# Fitting an antibody to the copper chaperone CopZ

How can an antibody cover a patch where greasy and charged side chains lie side by side? This site on CopZ, a copper chaperone from Bacteroides, mixes methionine, cysteine, isoleucine and alanine with a histidine, an asparagine, acids and lysines. Burying nonpolar surface is generally favorable, but taking water away from a charge is costly unless a partner replaces it.

Every structure here, and every gain, loss or tie, is a computational estimate rather than a measurement.

The target sequence: MKTKLILSVFAIFFAINTVSAKEIKSLTLKVEDMMCEIHEAKITNMLRFEKGVKEIKTDVPSRIVIIKYDAEKNTPEKLIKSFEKVKCTAVLVPDTTEKKTDK

The starting antibody Fv: VH: QVQLVQSGAEVKKPGASVKVSCKASGYTFTDYFIHWVRQAPGQGLEWMGYINIKNGNTKYNEKFRGKATMTSDTSASTAYMELSSLRSDDTAVYYCARNDPDIAAMDYWGQGTTVTVSS VL: DIVMTQSPSTLSASVGDRVTITCKASQDIRNYLAWYQQKPGKAPKLLISDADTLQSGVPSRFSGSGSGTEFTLTISSLQPDDFATYFCQQYYNSSLTFGQGTKLEIK

The predicted pose of the binder on its target:
Amino acid sequence: MKTKLILSVFAIFFAINTVSAKEIKSLTLKVEDMMCEIHEAKITNMLRFEKGVKEIKTDVPSRIVIIKYDAEKNTPEKLIKSFEKVKCTAVLVPDTTEKKTDK
Amino acid sequence: QVQLVQSGAEVKKPGASVKVSCKASGYTFTDYFIHWVRQAPGQGLEWMGYINIKNGNTKYNEKFRGKATMTSDTSASTAYMELSSLRSDDTAVYYCARNDPDIAAMDYWGQGTTVTVSS
Amino acid sequence: DIVMTQSPSTLSASVGDRVTITCKASQDIRNYLAWYQQKPGKAPKLLISDADTLQSGVPSRFSGSGSGTEFTLTISSLQPDDFATYFCQQYYNSSLTFGQGTKLEIK
């Protein structure tokens, strides 16, 4: 009875934790609107309330935003679109996609 | 209700210093920037600089670098601006203003502090 | 520094007039522009942010437009309470600058 319930909860907990840990992904974006610390604060305030966002790193000089997120709760497309909430545009860092155009 | 209450008027002699306070209430002080803006008699508005209350970073208008020092006490929800080596042309009203990053403009202002510098 | 130039410097108008105040930036600032109203002896009051976003509690006769280098503040039907000095201000970068101001006077 109680032992069986504890084992069932443990099995469910283990499966959920394993899936969540495997689903943490990183998204790197260029945000030209992040021109200073004031705009950086606007962006980070918005992002910390997006679903599944776990970590936000920013670099104002390079205009780079790096987001670690739970892939079960959000997607790159949704995260990129969320920048419209603060009237900003975010694009994927283009280094590999541009070099792959002839393939 | 968001409110910024500044310290009272000051009369100073040339060469003295003054420290103006700006006490914030009605919001989470550490989530916002505080700007300082001066207005000389009969003149327009002049941005002096800001302090990011969350991390203590400051940015000064180059004209006021070395003249103004912006600080905060987060436990007292109070921002400060100190002006050093006062001259008669530092006579002005000094405003603090809150910058909500989400609006990115100065949405609430203190009542102003008149600083008069005279011999 | 980004220079903000307002025109006109002084505007005389009557109650009920439609008035327009112009602000020009020395470079492209996109939509990062605010408008403030200041009455004598009072702190400035934010009217408009992001060039065209009316702040809560500001009468709907106020509107803003523009992007890039040229911006306007419009008052559709001037009221006695609107005689004041108006400032534009850019926040495109961390070196914020104000326009010189436009004094709106009763004719």

HC and LC mark the antibody's heavy and light chains, and residues without a prefix belong to the target. Numbering runs sequentially along each chain. Each candidate is built on the working design, the best so far, and its edits carry forward only if it does better.

## HC Asn52→Arg + LC Tyr32→Phe

How does HC Asn52→Arg + LC Tyr32→Phe alter the interaction? It is predicted to enhance it, and both edits are kept.

In CDR-H2, HC Asn52 hydrogen-bonds to Glu37, whereas the longer, positive arginine forms salt bridges with both Glu37 and Glu40. In CDR-L1, LC Phe32 gives up a hydrogen bond to Asp33 and contact with Met35, resting against Asp33 and His39. Pairing two acids plausibly drives the gain, though the edits are not tested separately.

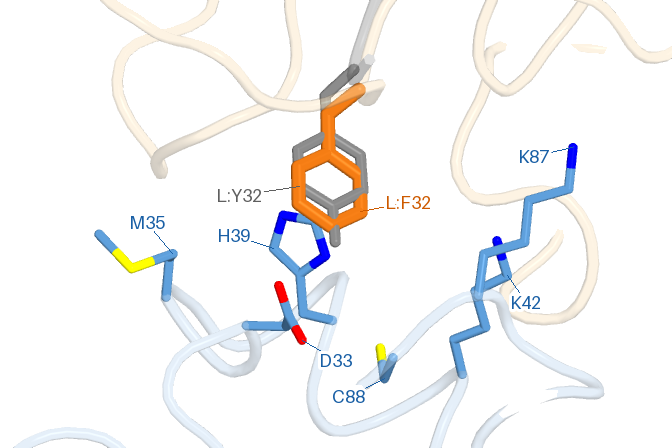
LC Tyr32→Phe near Asp33, Met35 and His39, with the old side chain gray, the new one orange and target residues blue. Throughout, dashed lines are the polar contacts of just the one model drawn; the text counts only contacts that most of the models share.

## HC Asn99→Met + HC Pro101→Tyr + HC Ala104→Thr

Would these three CDR-H3 edits be a gain or a loss? Neither, by prediction, so the working design stands.

HC Met99 and HC Thr104 settle against Ile38, the threonine also meets Lys42, and HC Tyr101 reaches past Ala41 to Asn45. Meanwhile LC Leu96 leaves Ile38 and LC Asp52 loses its salt bridge with Lys87, which may cancel the added packing.

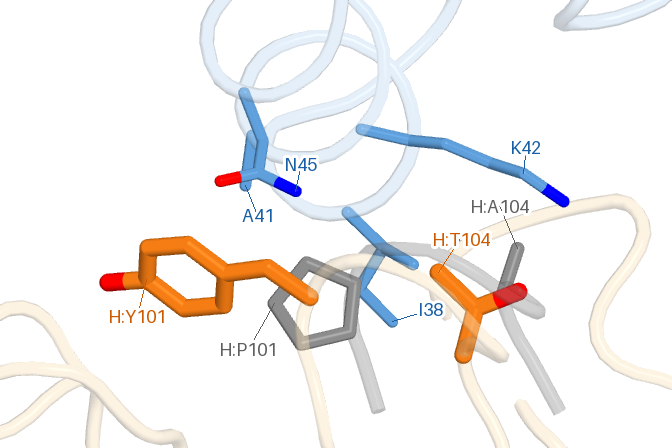
HC Pro101→Tyr and HC Ala104→Thr with Ile38, Ala41, Lys42 and Asn45.

## HC Asn55→His + HC Pro101→Trp

Would HC Asn55→His + HC Pro101→Trp tighten or loosen the grip? The modelled grip loosens sharply.

HC Pro101 sits on Ala41, but tryptophan lies against Asn45 instead, and HC Asp102 loses its hydrogen bond there. HC His55 drops the asparagine's faint contact with Glu37, and the light chain ends up a salt bridge poorer. The indole may be too bulky for this spot.

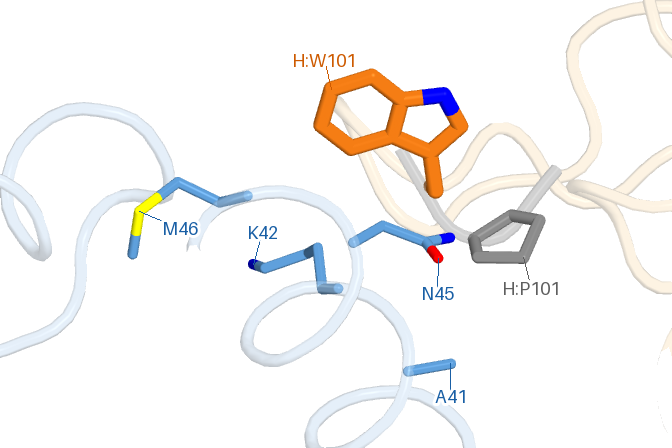
HC Pro101→Trp with Ala41, Lys42, Asn45 and Met46.

## LC Ser94→Gly

Does LC Ser94→Gly retain, exceed or fall short of the working design's binding? It exceeds it in the prediction, and glycine carries forward.

This CDR-L3 serine rests against Cys36, which glycine only grazes. The edit stands alone and earns the credit, yet the contacts do not explain why. Perhaps the loop benefits from extra room or backbone freedom.

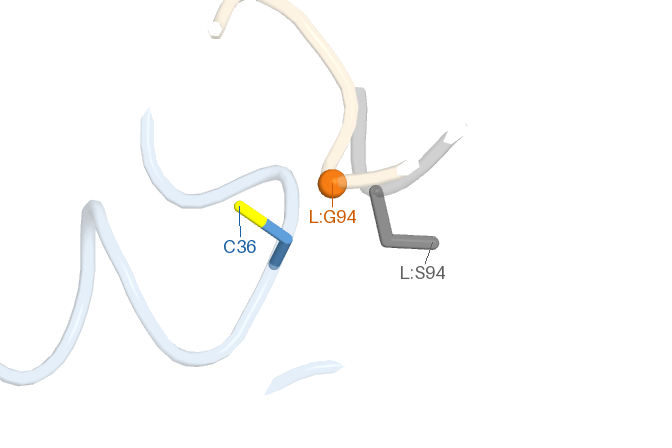
LC Ser94→Gly beside Cys36.

## HC Lys54→Arg + HC Asn99→Met + HC Ala104→Leu

What do these edits do to the interaction? They leave its computed strength about the same.

HC Met99 closes on Ile38, and HC Leu104 covers Ile38, His39 and Lys42, a surface alanine hardly reaches. HC Arg54, like the lysine, holds a positive charge near the target's Arg48. LC Asp52 loses Lys87, and the extra packing brings no net benefit.

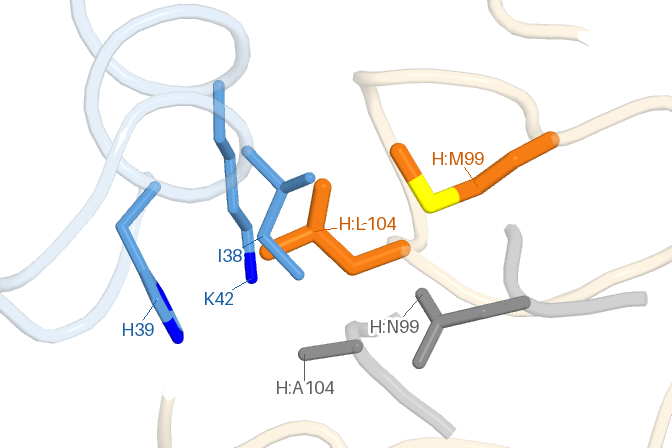
HC Ala104→Leu and HC Asn99→Met with Ile38, His39 and Lys42.

## HC Lys54→Arg + HC Ala104→Leu

Is HC Lys54→Arg + HC Ala104→Leu a gain or a loss on its own? A predicted loss.

The leucine covers the same three residues, the like charges remain close, and LC Asp52 again loses Lys87. Only HC Met99 separates this candidate from the previous one, so methionine appears to help in this setting, probably by burying Ile38.

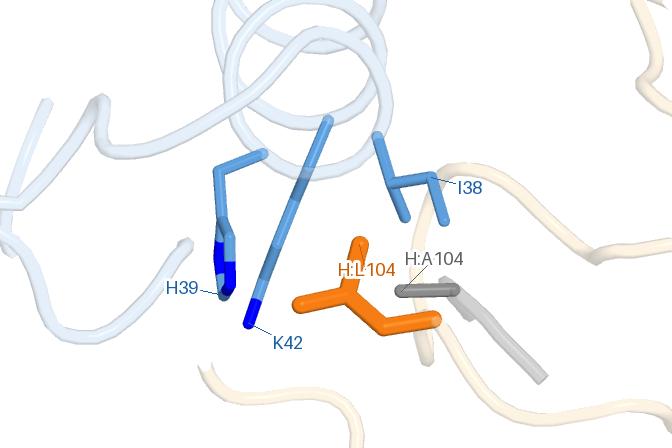
HC Ala104→Leu with Ile38, His39 and Lys42.

## HC Ile53→Leu + HC Ala104→Leu + LC Arg30→Ser

Would this trio make the hold tighter or looser? Much looser, according to the model.

LC Arg30 in CDR-L1 forms a salt bridge with Asp33 that short, neutral serine cannot replace. HC Leu104 lies against Ile38 and Lys42, while HC position 53 makes no lasting contact with either side chain. The missing charge pair is a likely culprit, alongside another loss of the bridge from LC Asp52 to Lys87.

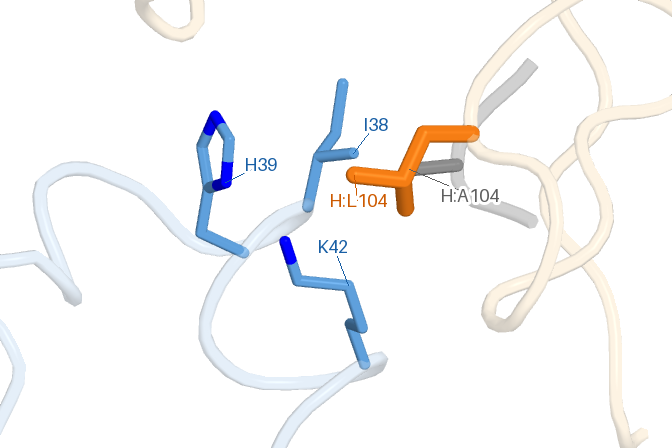
HC Ala104→Leu beside Ile38, His39 and Lys42.

## HC Lys54→Arg + LC Tyr91→Thr

Does HC Lys54→Arg + LC Tyr91→Thr match, beat or trail the working design? It roughly matches its predicted binding and is set aside.

In CDR-L3, threonine gives up the ring's packing against His39 but keeps the backbone hydrogen bond, suggesting that the ring is dispensable. HC Arg54 stays near Arg48. Polar links to Lys42, Asn45 and Lys87 disappear without an evident net cost.

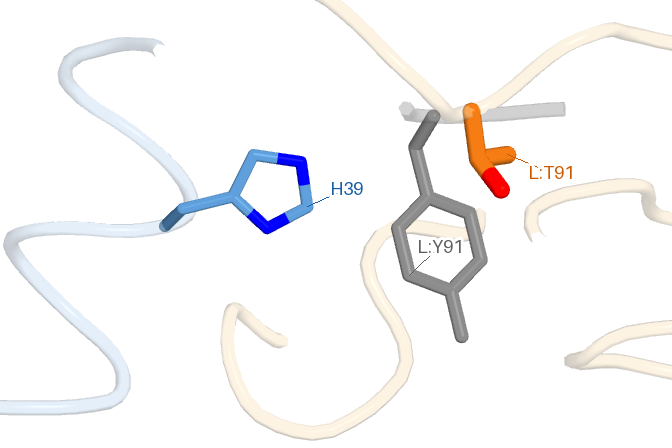
LC Tyr91→Thr beside His39.

## HC Tyr50→Phe + LC Asp52→Leu + LC Leu96→Val

How does the interaction respond to these three edits? It is predicted to weaken greatly.

Each removes something. HC Phe50 still touches Ile38 but lacks the hydroxyl that bonds to Glu37, LC Leu52 cannot pair with Lys87, and the shorter LC Val96 no longer reaches Ile38. The damage cannot be assigned to any one of them.

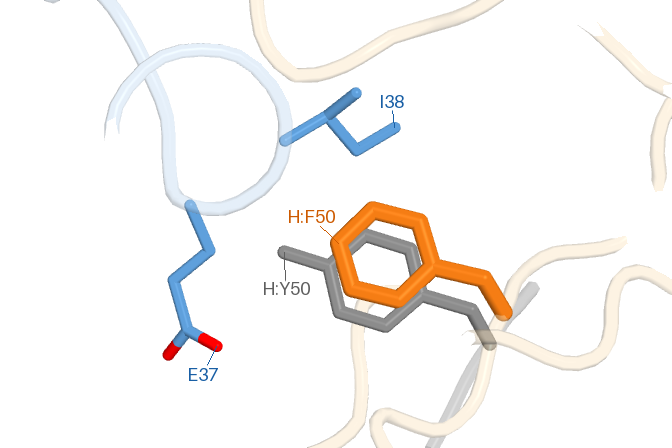
HC Tyr50→Phe with Glu37 and Ile38.

## HC Phe33→Met + HC Pro101→Asp + LC Asn31→Tyr

Would binding gain or lose from this combination? The computed loss is large.

In the working design, HC Phe33 of CDR-H1 spans Glu37, Ile38 and Ala41, HC Pro101 also covers Ala41, and LC Asn31 skims Lys87. The candidate cannot be placed reliably on the target, so its contacts are unknown. Removing a ring and adding a charge beside nonpolar Ala41 could both hurt.

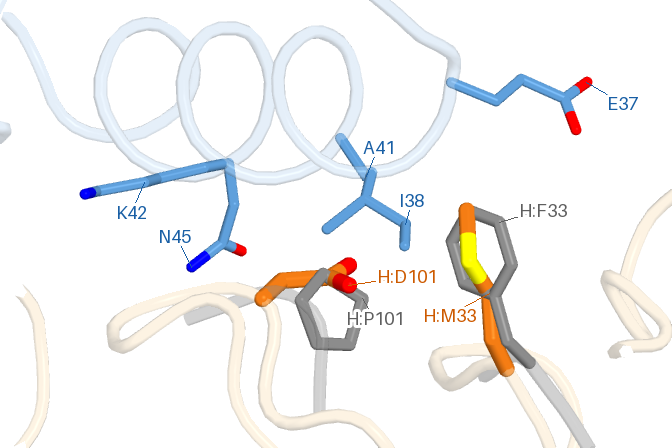
HC Phe33→Met and HC Pro101→Asp with Glu37, Ile38, Ala41, Lys42 and Asn45.

## LC Phe32→Arg + LC Tyr92→Thr + LC Asn93→Arg

Do these light-chain edits firm up or relax the grip? They are expected to relax it.

LC Arg32 keeps the contact with His39 but brings a positive charge close to Lys42. LC Thr92 preserves tyrosine's contacts with Met35 and His39, and LC Arg93 leans further onto Met35. Repulsion may outweigh that packing, and HC Tyr50 also loses its hydrogen bond to Glu37.

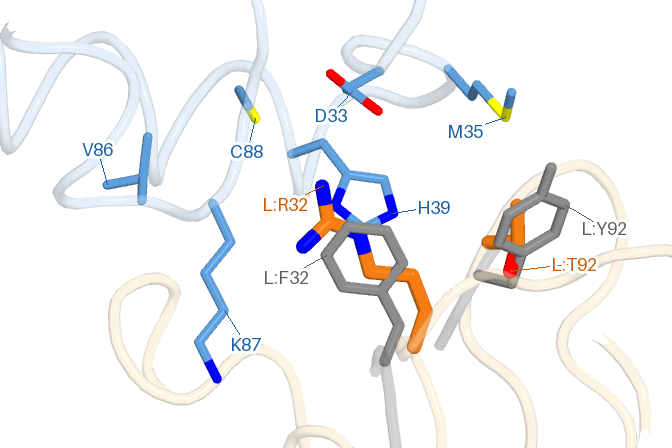
LC Phe32→Arg and LC Tyr92→Thr with Asp33, Met35, His39 and Lys87.

## HC Asn99→Met + LC Phe32→Pro + LC Tyr91→Thr

Does this candidate equal, surpass or fall below the working design? Its predicted binding surpasses it, and all three edits are kept.

HC Met99 presses against Ile38, which asparagine only brushes. LC Pro32 leaves His39, and LC Thr91 scarcely meets it. Elsewhere HC Arg52 gains Ala41, HC Asp102 gains a backbone hydrogen bond to Lys42, and LC Asp50 switches from Lys42 to Lys87, replacing LC Asp52. HC Tyr50 lets go of Glu37. Better burial of Ile38 fits the earlier evidence, but the light-chain edits may share the credit.

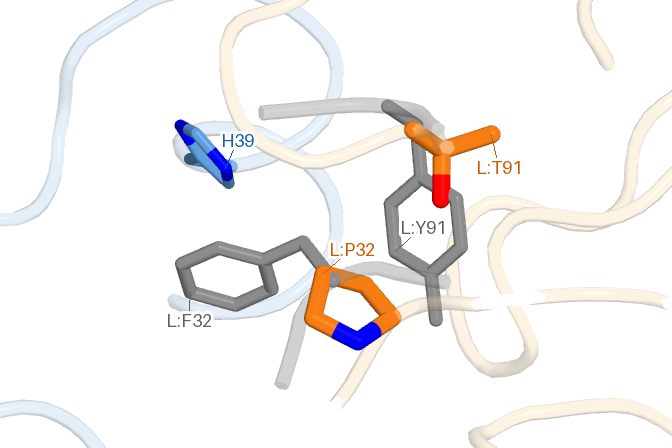
LC Tyr91→Thr and LC Phe32→Pro near His39.

## HC Arg52→Ser + LC Gly94→Ala

How does HC Arg52→Ser + LC Gly94→Ala change the interaction? The modelled interaction is diminished.

Serine forfeits the salt bridges to Glu37 and Glu40 along with the contact on Ala41. LC Ala94, like glycine, just grazes Cys36. HC Tyr50 regains its bond to Glu37, but a neutral hydroxyl seems a poor substitute for a charge between two acids.

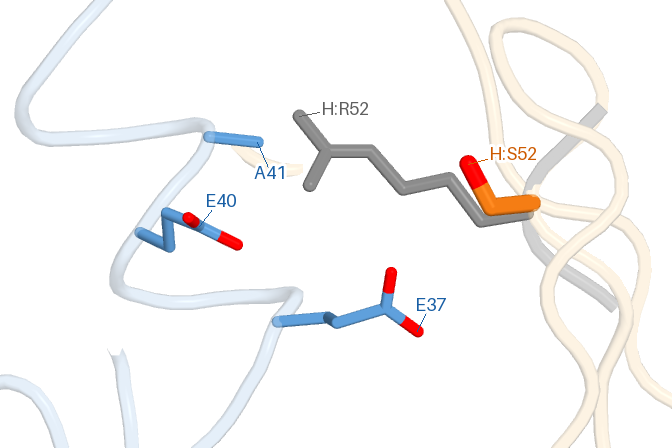
HC Arg52→Ser with Glu37, Glu40 and Ala41.

## HC Phe33→Leu + LC Arg30→Trp + LC Thr91→Gln

Do these edits add up to a gain or a loss? A heavy loss in predicted binding.

They remove the ring over Glu37, Ile38 and Ala41, take away Asp33's charged partner and alter a marginal contact with His39. No trustworthy arrangement of the complex emerges, so blaming the first two changes is only an inference.

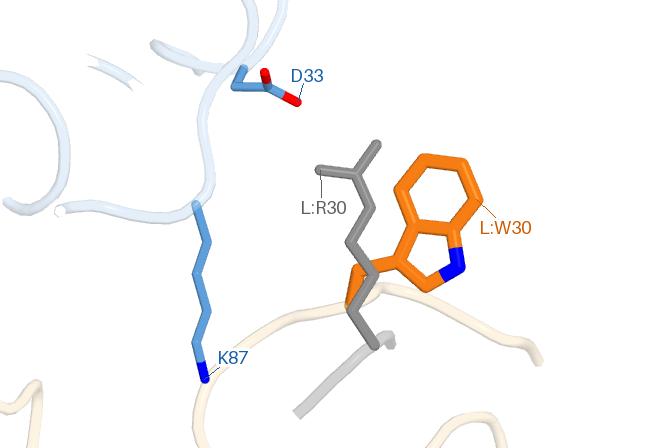
LC Arg30→Trp near Asp33 and Lys87, with the candidate laid onto the working design's pose.

## HC Asn57→Tyr + HC Pro101→Met + LC Tyr92→Leu

Would the grip tighten or slacken with this set? It slackens markedly in the model.

HC Tyr57 still touches Glu37 but loses asparagine's hydrogen bond, and HC Asn55 loses its bond to the same acid. HC Met101 stays on Ala41, while LC Leu92 keeps the backbone bond to His39 but leaves Met35. Stripping Glu37 of two polar partners is probably expensive.

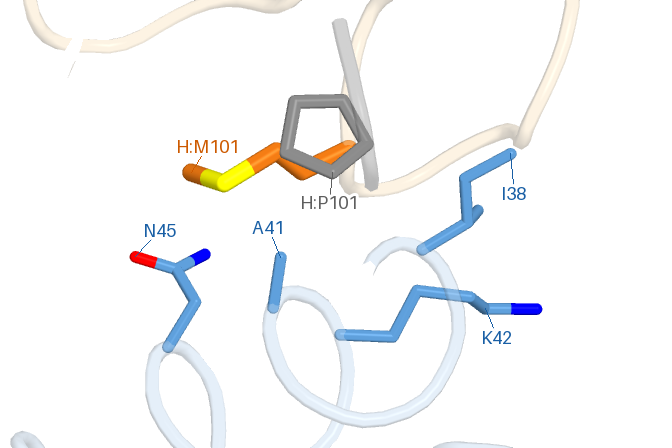
HC Pro101→Met with Ile38, Ala41, Lys42 and Asn45.

## HC Phe33→Trp + LC Gly94→Asn

Does HC Phe33→Trp + LC Gly94→Asn retain, exceed or fall short of the current binding? It is predicted to fall far short.

Tryptophan covers the same three residues as phenylalanine, and LC Asn94 makes fuller contact with Cys36. However, HC Arg52 loses its bridge to Glu40 and HC Tyr50 comes off Ile38. Either larger side chain may be nudging the interface out of register.

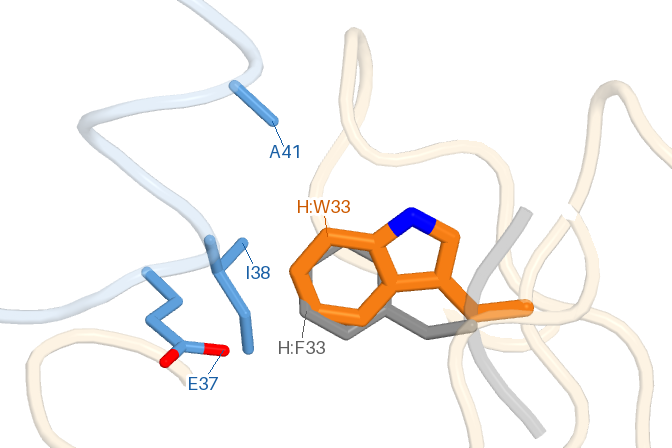
HC Phe33→Trp with Glu37, Ile38 and Ala41.

## LC Asp50→Leu + LC Tyr92→Met

What does LC Asp50→Leu + LC Tyr92→Met do to the interaction? Its computed strength drops steeply.

In CDR-L2, leucine trades the salt bridge with Lys87 for a glancing touch on Lys42. LC Met92 hardly reaches Met35 and loses the backbone hydrogen bond to His39. Two light-chain footholds weaken together, and either could account for the drop.

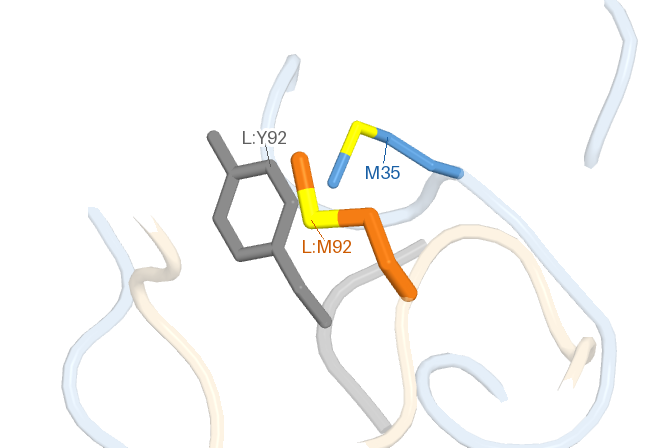
LC Tyr92→Met beside Met35.

## What this site asks of a binder

The best design overall carries HC Asn52→Arg + HC Asn99→Met + LC Tyr32→Pro + LC Tyr91→Thr + LC Ser94→Gly. It is predicted to bind far better than the starting antibody, and its interface is modelled with confidence.

Its sequence: VH: QVQLVQSGAEVKKPGASVKVSCKASGYTFTDYFIHWVRQAPGQGLEWMGYIRIKNGNTKYNEKFRGKATMTSDTSASTAYMELSSLRSDDTAVYYCARMDPDIAAMDYWGQGTTVTVSS VL: DIVMTQSPSTLSASVGDRVTITCKASQDIRNPLAWYQQKPGKAPKLLISDADTLQSGVPSRFSGSGSGTEFTLTISSLQPDDFATYFCQQTYNGSLTFGQGTKLEIK

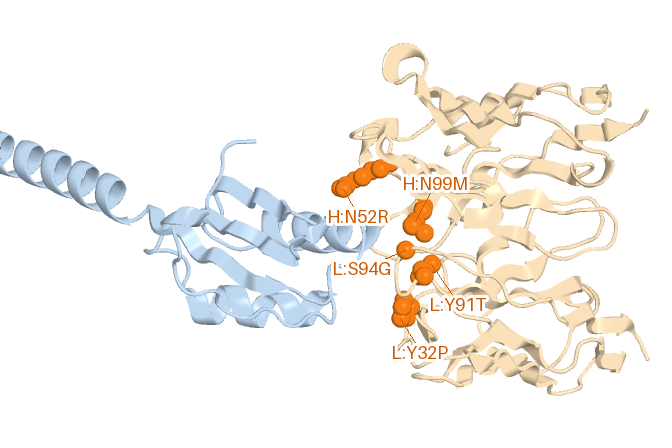
The whole final complex, with the target pale blue, the binder pale orange and side chains that differ from the start as orange spheres.

The predictions favor a closely fitted nonpolar cover for Ile38 and Ala41, made of rings at HC Phe33 and HC Tyr50, a flexible methionine at HC 99 and compact HC Pro101. Around it they favor complementary charges: HC Arg52 for Glu37 and Glu40, LC Arg30 for Asp33, and LC Asp50 for Lys87. HC Asn55 and HC Asn57 add hydrogen bonds to Glu37, HC Asp102 bonds to Lys42 and Asn45, and LC Tyr92 holds Met35 and His39. At LC 94, glycine is preferred.

They disfavor candidates that strip away those polar partners, put a positive charge beside Lys42, replace HC Phe33 or crowd tryptophan into HC 101. These warnings come from combined edits, so each is tentative for any single position. Added contact alone, as with leucine at HC 104, earns no predicted advantage, and the better designs pair the target's charges and cover Ile38 while staying small at LC 32, 91 and 94.